# Redesigning a minibinder against a tRNA-specific adenosine deaminase

The target was a bacterial tRNA-specific adenosine deaminase.

Target sequence: MTDSGDALPCSDVDASFMREAIAEARLAEAKGEVPVGCVIVLEGAIVGRGHNLRETMQDPTAHAEMIALRQAASTIGSWRLEHAIAYVTLEPCPMCAGALVNARVARVVYGADDPKAGATTTLYTIGSDPRLNHRFVLVPQVLGGECGALLTDFFGRIRAARRAARAGITPDVPPPPAKPRRDQEPEGG

Starting binder: MTPKERFEEAARKVEEAAKDPKVDKETIDRIVKLMRAYRAAGGDEEKIEPLAEALLGVYEKIRRQ

Co-folded model of the target and the binder:
């Protein structure tokens, strides 16, 4: 039986929007940025998109979520993004988790955990902390394997380029940016 | 259709559907917010296109109730 005419299950809708966030992460990757992407969805429509632009903009706050949130707020004409759902390929850092709280986002769906900087589950519980004046529903690990692979592949290329440089071998591919924004693996020596 | 025409068509559908007393206040507030955003967009098609899509999303939720 085909799915023609049937509504997608809730998890399939989340996966579809996470794939849109992954497409944004690919745009970051093409620019030599750490491949993190985000889309903000309201009523089934993407009202904001973003990807990591820290190196491109030389802006320490130019995370995927921050870019997407600014676009969504501009589109809606309001800083309040009530009922919006954020889809981001990597667990939000403390800055972005706080920004999502400030924006009144209803749900945050993320791909891969961030063992170094994740602030919604890993290091902190921003978004679930009752001391704050807003909480969002957190949905972890949607397409987590795919989202994690983006980062593993990216940092693997950085590590390979660093090894080749120490050995005096020019790599076949362009080197990645000197210092990745999202610390998904230890800094190599 | 242009994004403006799409929004205005969705607005007509939503206004008719919102006459149903089952439509809750939260949904009405969301419609009002989208209408305000449309007016504030000032014809900017990059803003209007996702607003039209969102308003259609609201309409589809009302219709499926």
């Amino acid at each position: 039986m085909t799915d023609s005419g049937d509504a997608l299950p809730c998890s399939d809708v989340d996966a579809s929007f996470m794939r849109e966030a992954i497409a944004e992460a690919r745009l970051a990757e093409a620019k030599g940025e750490v491949p993190v992407g985000c889309v903000i969805v309201l009523e089934g429509a993407i009202v904001g998109r973003g990807h990591n632009l820290r190196e491109t903009m030389q802006d320490p706050t130019a995370h995927a979520e921050m870019i997407a949130l600014r676009q969504a707020a501009s589109t809606i004409g309001s800083w309040r993004l009530e009922h919006a759902i954020a889809y981001v390929t990597l667990e939000p850092c403390p800055m972005c988790a706080g920004a999502l709280v400030n924006a009144r986002v209803a749900r945050v769906v993320y791909g891969a955990d961030d063992p170094k900087a994740g602030a919604t589950t890993t290091l902190y519980t921003i978004g679930s902390d009752p001391r704050l004046n807003h909480r969002f529903v957190l949905v972890p690990q949607v397409l987590g394997g795919e989202c994690g692979a983006l980062l593993t592949d990216f940092f693997g290329r950085i590590r390979a380029a660093r090894r080749a440089a120490r050995a005096g071998i020019t790599p076949d591919v362009p080197p990645p940016p000197a210092k990745p924004r999202r610390d998904q693996e230890p800094e190599g020596g | 259709m242009t994004p403006k025409e799409r929004f205005e068509e969705a607005a007509r559908k939503v206004e008719e559907a919102a006459k149903d007393p089952k439509v809750d206040k939260e949904t009405i507030d969301r419609i009002v917010k989208l209408m305000r955003a449309y007016r504030a967009a000032g014809g900017d098609e990059e803003k209007i296109e996702p607003l039209a899509e969102a308003l259609l999303g609201v309409y589809e939720k009302i219709r499926r109730q």

All structures and binding effects described here are computed predictions, and none were measured.

## 1. R30→H

With R30→H, in the binder's second helix, predicted affinity was much lower, and the starting design remained the incumbent. The arginine had formed a salt bridge with target E43 and rested against target H83, both in loops. The variant could not be placed reliably on the target. Histidine is shorter and mostly uncharged, so it may have been unable to maintain those interactions.

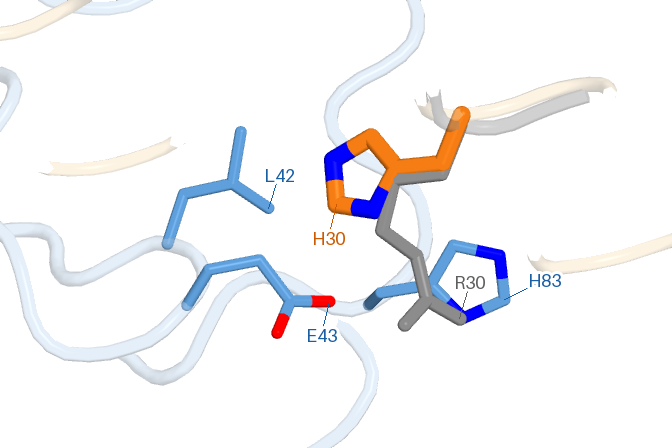
R30→H beside target L42, E43 and H83, with the old side chain in gray, the new one in orange and target residues in blue. The close-ups each come from a single predicted structure, whose polar contacts are dashed; a bond that most other predictions lack is treated as absent in the text.

## 2. A37→V/K47→E/E53→K/K61→L

The combination A37→V/K47→E/E53→K/K61→L was predicted to be very damaging. In the incumbent, binder A37 had touched target I76, while K47 and E53, on the third helix, lay against target T75 and A45. Binder K61 had paired with target E43, a salt bridge that leucine cannot make. That loss was a plausible cause, but with no dependable model of the complex, no single change could be blamed.

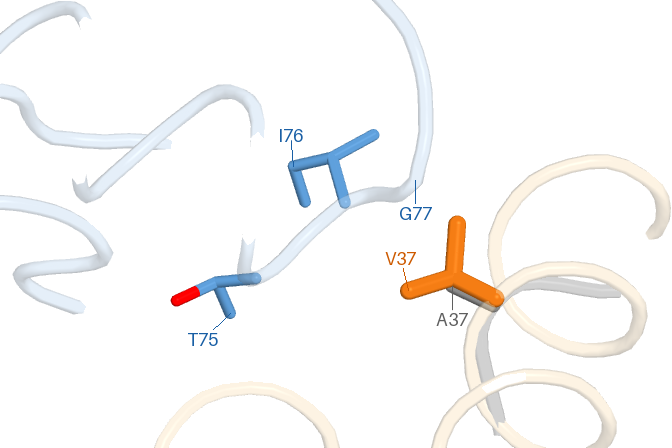
A37→V near target T75, I76 and G77, with the variant laid onto the earlier design's pose.

## 3. A54→L

A54→L made a far poorer predicted binder. This alanine on the third helix had only grazed target L42, E43 and A45, and the leucine variant found no convincing binding position. A light contact need not mean spare room: the helix may have sat too close to the target to accept a branched side chain.

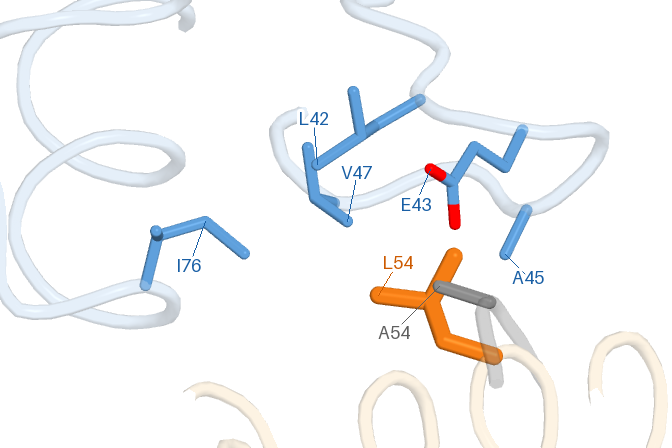
A54→L among target L42, E43, A45, V47 and I76.

## 4. K33→R/Y38→F/I48→T/E53→L

K33→R/Y38→F/I48→T/E53→L was predicted to be tolerated, with no clear gain, and was not adopted. On the second helix, R33 preserved the lysine's hydrogen bond to the backbone of target R80 and added a salt bridge to target E82, but gave up the contact with target I76. Binder L53 only brushed target E43 and A45, where the glutamate had rested firmly on A45. Binder positions 38 and 48 had no persistent target contact before or after. Gains and losses may have cancelled.

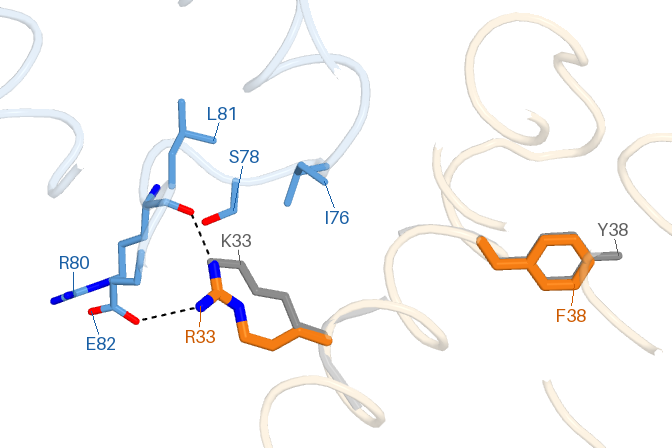
K33→R and Y38→F, shown with target I76, S78, R80, L81 and E82.

## 5. R30→K/L51→Y/A54→Y/V58→H

The predicted effect of R30→K/L51→Y/A54→Y/V58→H was strongly negative, and no trustworthy complex emerged. Lysine retained the charge at binder position 30, but the other changes put rings along the third helix, where L51 had met target T75 and V58 had met target E43. Given the result with leucine at binder position 54, crowding by tyrosine there seemed possible, though it was not tested alone.

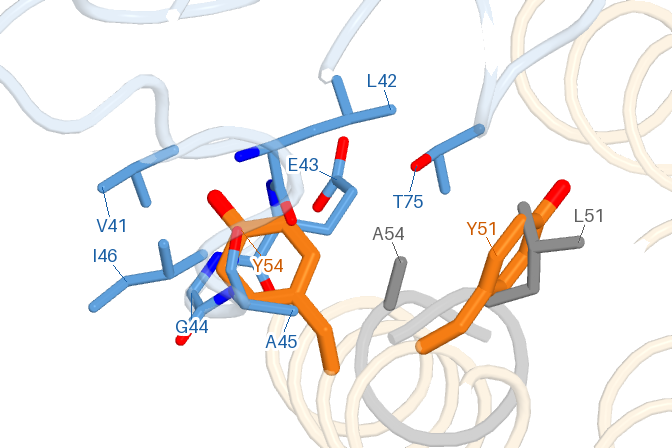
A54→Y and L51→Y near target V41 to I46 and T75, with the variant laid onto the earlier design's pose.

## 6. R30→E

R30→E was predicted to be very harmful, leaving the binder's placement uncertain. The change put a negative charge where arginine had paired with target E43 and leaned on target H83. Repulsion between the two glutamates was a likely contributor.

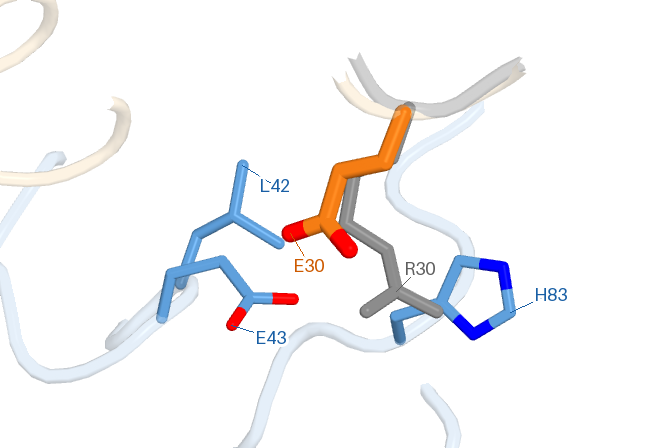
R30→E near target L42, E43 and H83, with the variant laid onto the earlier design's pose.

## 7. K61→R

K61→R gave a better predicted binder, which became the incumbent. Both lysine and arginine, late in the third helix, formed a salt bridge with target E43, so the contacts alone did not explain the gain. Arginine's flat guanidinium group can engage both oxygens of a carboxylate, which may have made the pairing more secure.

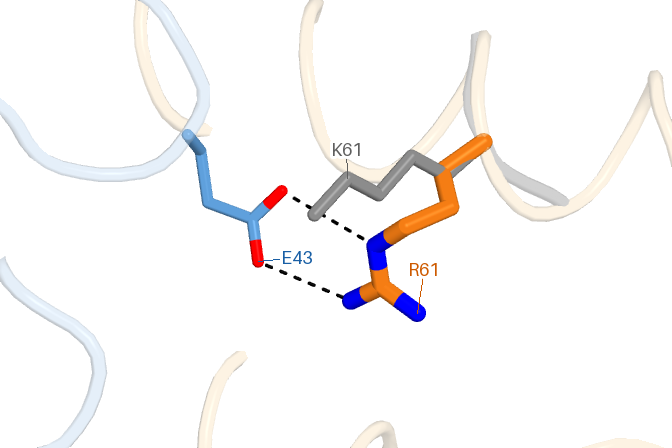
K61→R beside target E43.

## 8. R64→L

Predicted affinity was about the same with R64→L, and the incumbent stayed. Neither side chain, near the binder's C terminus, made lasting contact with the target. Exchanging a charge for a hydrophobic group probably mattered little this far from the core of the interface.

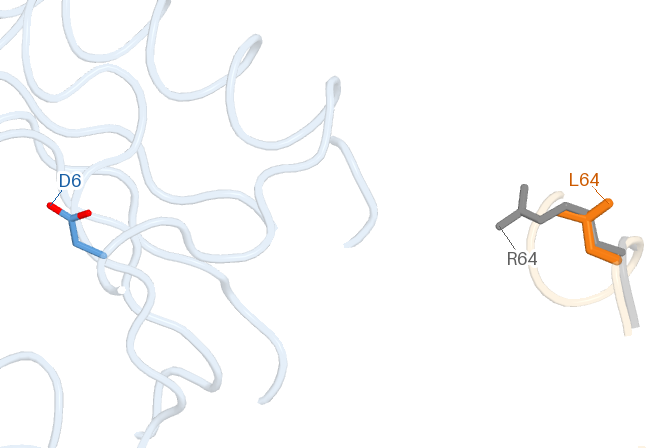
R64→L, shown with target D6.

## 9. R30→T/L34→I/P50→F/E53→V

R30→T/L34→I/P50→F/E53→V produced a much poorer predicted binder with no well-defined place on the target. In the incumbent, R30 had a hydrogen bond to target H83 as well as its salt bridge, and P50 nestled against target V47 and T75. Binder L34 and E53 made only glancing contacts. Losing the arginine or fitting a large ring into the proline's space could have been responsible, but the effects could not be separated.

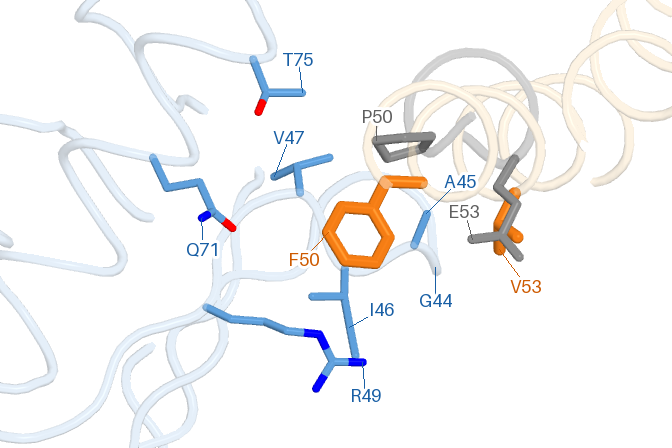
P50→F and E53→V near target G44 to V47, R49, Q71 and T75.

## 10. L34→V/K47→V/P50→V/L51→N

For L34→V/K47→V/P50→V/L51→N, predicted affinity was far lower, and the complex could not be modelled with confidence. Binder K47, P50 and L51 had all lain against T75 on the target's helix, with K47 also hydrogen bonding to target S74. A valine side chain cannot make that bond, and asparagine is a polar substitute for leucine, so this patch may have been disrupted. Binder L34 had only skimmed target L42 and I76.

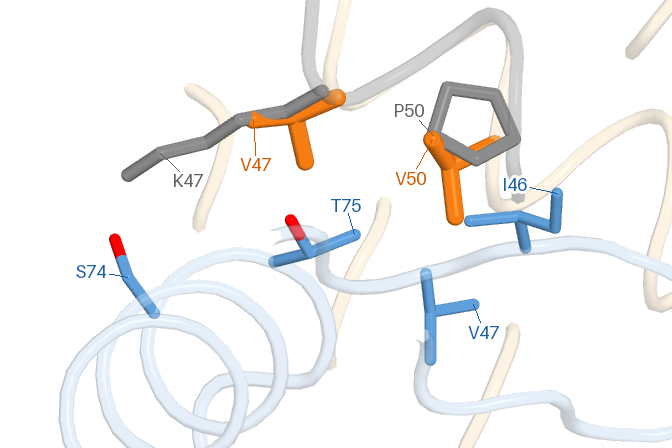
P50→V and K47→V near target I46, V47, S74 and T75, with the variant laid onto the earlier design's pose.

## 11. R30→L/K33→V/L34→H/A37→S

R30→L/K33→V/L34→H/A37→S was predicted to be severely damaging, and yielded no credible binding arrangement. These changes rewrote the target-facing side of the second helix. They removed the side chains that had bonded to target E43, H83 and the R80 backbone, and put polar groups at binder positions 34 and 37, near hydrophobic target I76. Any of these could have contributed.

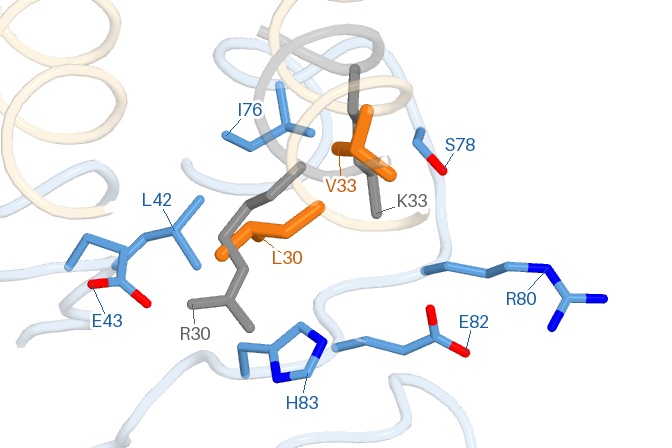
R30→L and K33→V with target L42, E43, I76, S78, R80, E82 and H83.

## 12. G57→N

The predicted effect of G57→N was strongly positive, and the variant took over as incumbent. Glycine, in the third helix, had scarcely reached target E43, whereas asparagine hydrogen bonded to that residue's backbone. Binder E53 also settled against target A45, and binder A54 against target E43. A short amide suits an exposed loop backbone, and its bond may have helped seat the neighbouring turn of the helix.

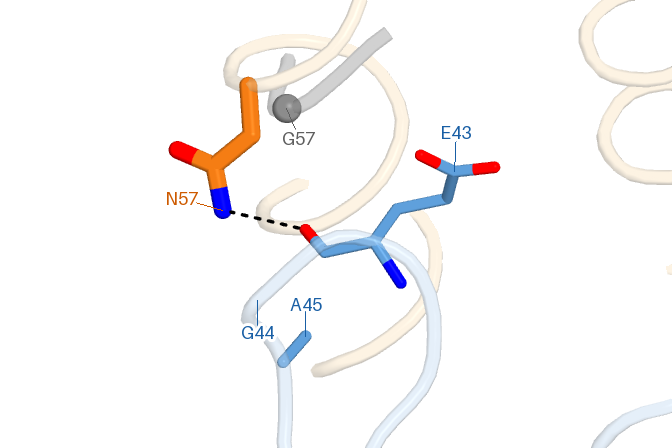
G57→N beside target E43, G44 and A45.

## 13. L34→I/K47→G/L51→I/R61→E

With L34→I/K47→G/L51→I/R61→E, the design was a far poorer predicted binder, and its position on the target was unresolved. Glycine removed the side chain that had engaged target S74 and T75, and glutamate replaced a salt bridge partner of target E43 with a like charge. Both looked more disruptive than the isoleucines, which replaced binder leucines near target L42 and T75, but no change was isolated.

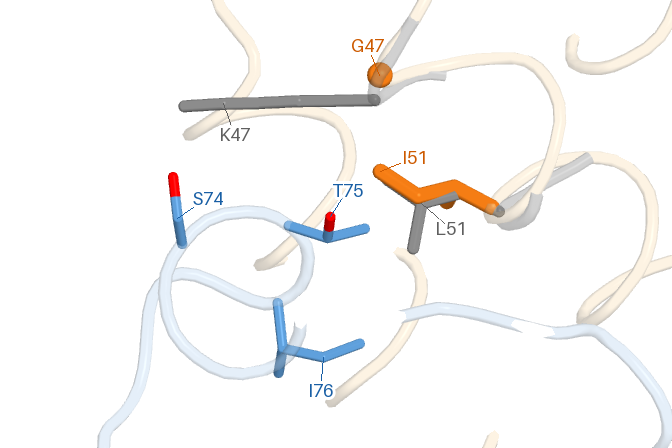
K47→G and L51→I near target S74, T75 and I76, with the variant laid onto the earlier design's pose.

## 14. V58→T

V58→T was predicted to be harmful. Valine on the third helix had pressed against target E43, but threonine made only faint contact. Binder A54 also lost its contact with target E43, and a hydrogen bond gained between binder E26 and target H83 did not compensate. Because threonine resembles valine in shape, the result suggested a preference for a nonpolar surface here, perhaps against the glutamate's methylene groups.

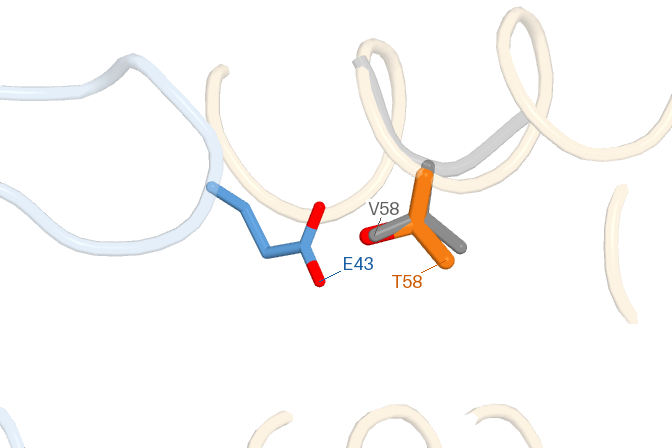
V58→T beside target E43.

## 15. N57→Y

Predicted affinity was lower with N57→Y, so asparagine stayed. The tyrosine lay against target E43 and G44 but lacked the hydrogen bond to the E43 backbone. A well-placed polar bond appeared to be worth more at this loop than the surface of a large ring.

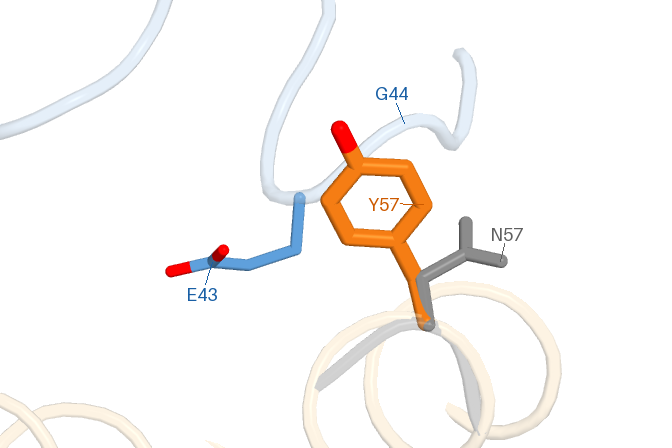
N57→Y beside target E43 and G44, with the old binder laid onto the new pose.

## 16. K33→F/L34→I/A40→R/E53→K

K33→F/L34→I/A40→R/E53→K was predicted to be advantageous and became the incumbent. Binder F33 traded the lysine's hydrogen bond to the target R80 backbone for a niche among target L42, I76, L81, E82 and H83. Binder R40 reached target G77, where alanine had made no regular contact. Binder I34 still only grazed the target, and K53 kept the contact with target A45.

Elsewhere, binder A54 gained contact with target L42, while R30 lost its hydrogen bond to target H83, K47 lost one to target S74, and P50 left target V47. Burying an aromatic ring among hydrophobic residues was an appealing explanation for the gain, but the credit belonged to the changes as a group.

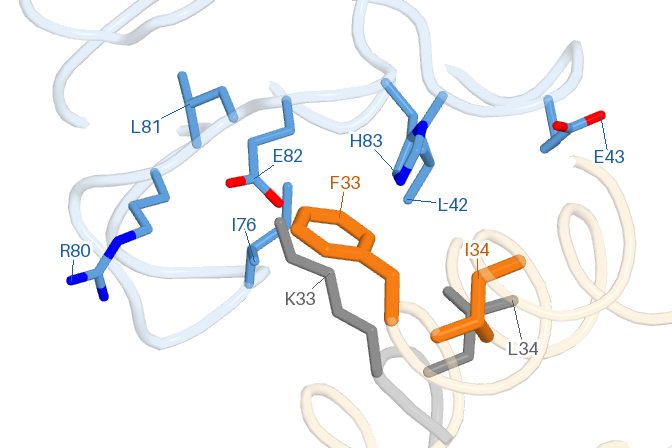
K33→F and L34→I with target L42, E43, I76 and R80 to H83.

## 17. R30→S

R30→S was predicted to be harmless but no real improvement, so arginine was retained. Serine replaced the salt bridge to target E43 with a hydrogen bond and no longer lay against target H83. A positive charge was therefore not essential in this design. Serine may have fitted better than histidine or glutamate, or the changes adopted since those variants may have reduced the binder's reliance on this position.

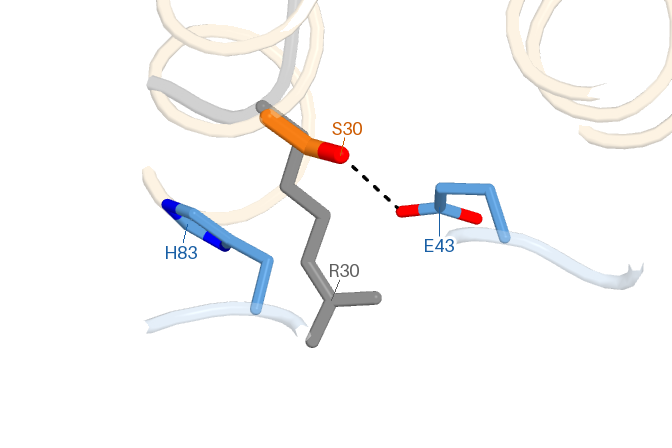
R30→S beside target E43 and H83.

## The final design

The best design came from variant 16. It carried K33→F/L34→I/A40→R/E53→K/G57→N/K61→R and was a far better predicted binder than the start, with a confidently modelled interface.

Final binder: MTPKERFEEAARKVEEAAKDPKVDKETIDRIVFIMRAYRRAGGDEEKIEPLAKALLNVYERIRRQ

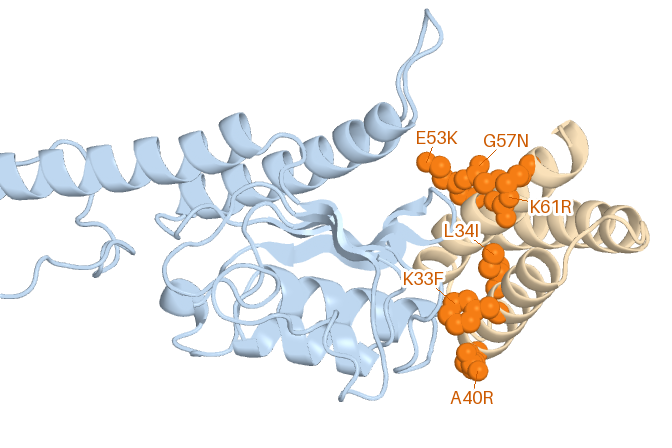
The final complex, with the target in pale blue, the binder in pale orange and side chains that differ from the start as orange spheres.

## What the predictions favored

The predictions favored a binder that surrounded target E43: arginine at binder position 61 for a salt bridge, asparagine at 57 for a backbone hydrogen bond, and valine at 58 for nonpolar contact. Binder position 30 completed this group with arginine, although serine also served in the final background.

On the second helix, the favored combination placed F33 in the niche formed by target L42, I76 and L81 to H83, with small A37 against target I76 and R40 at target G77. On the third, K47 engaged target T75 and the S74 backbone, K53 lay on target A45, and small A54 sat against target L42. Of these positions, only 54 was tested alone.

The predictions argued against acidic side chains facing target E43, histidine at binder position 30, bulk at 54, tyrosine at 57 and threonine at 58. Combinations that altered binder K47, P50 or L51 beside target T75 also fared badly, though the individual causes remained unknown.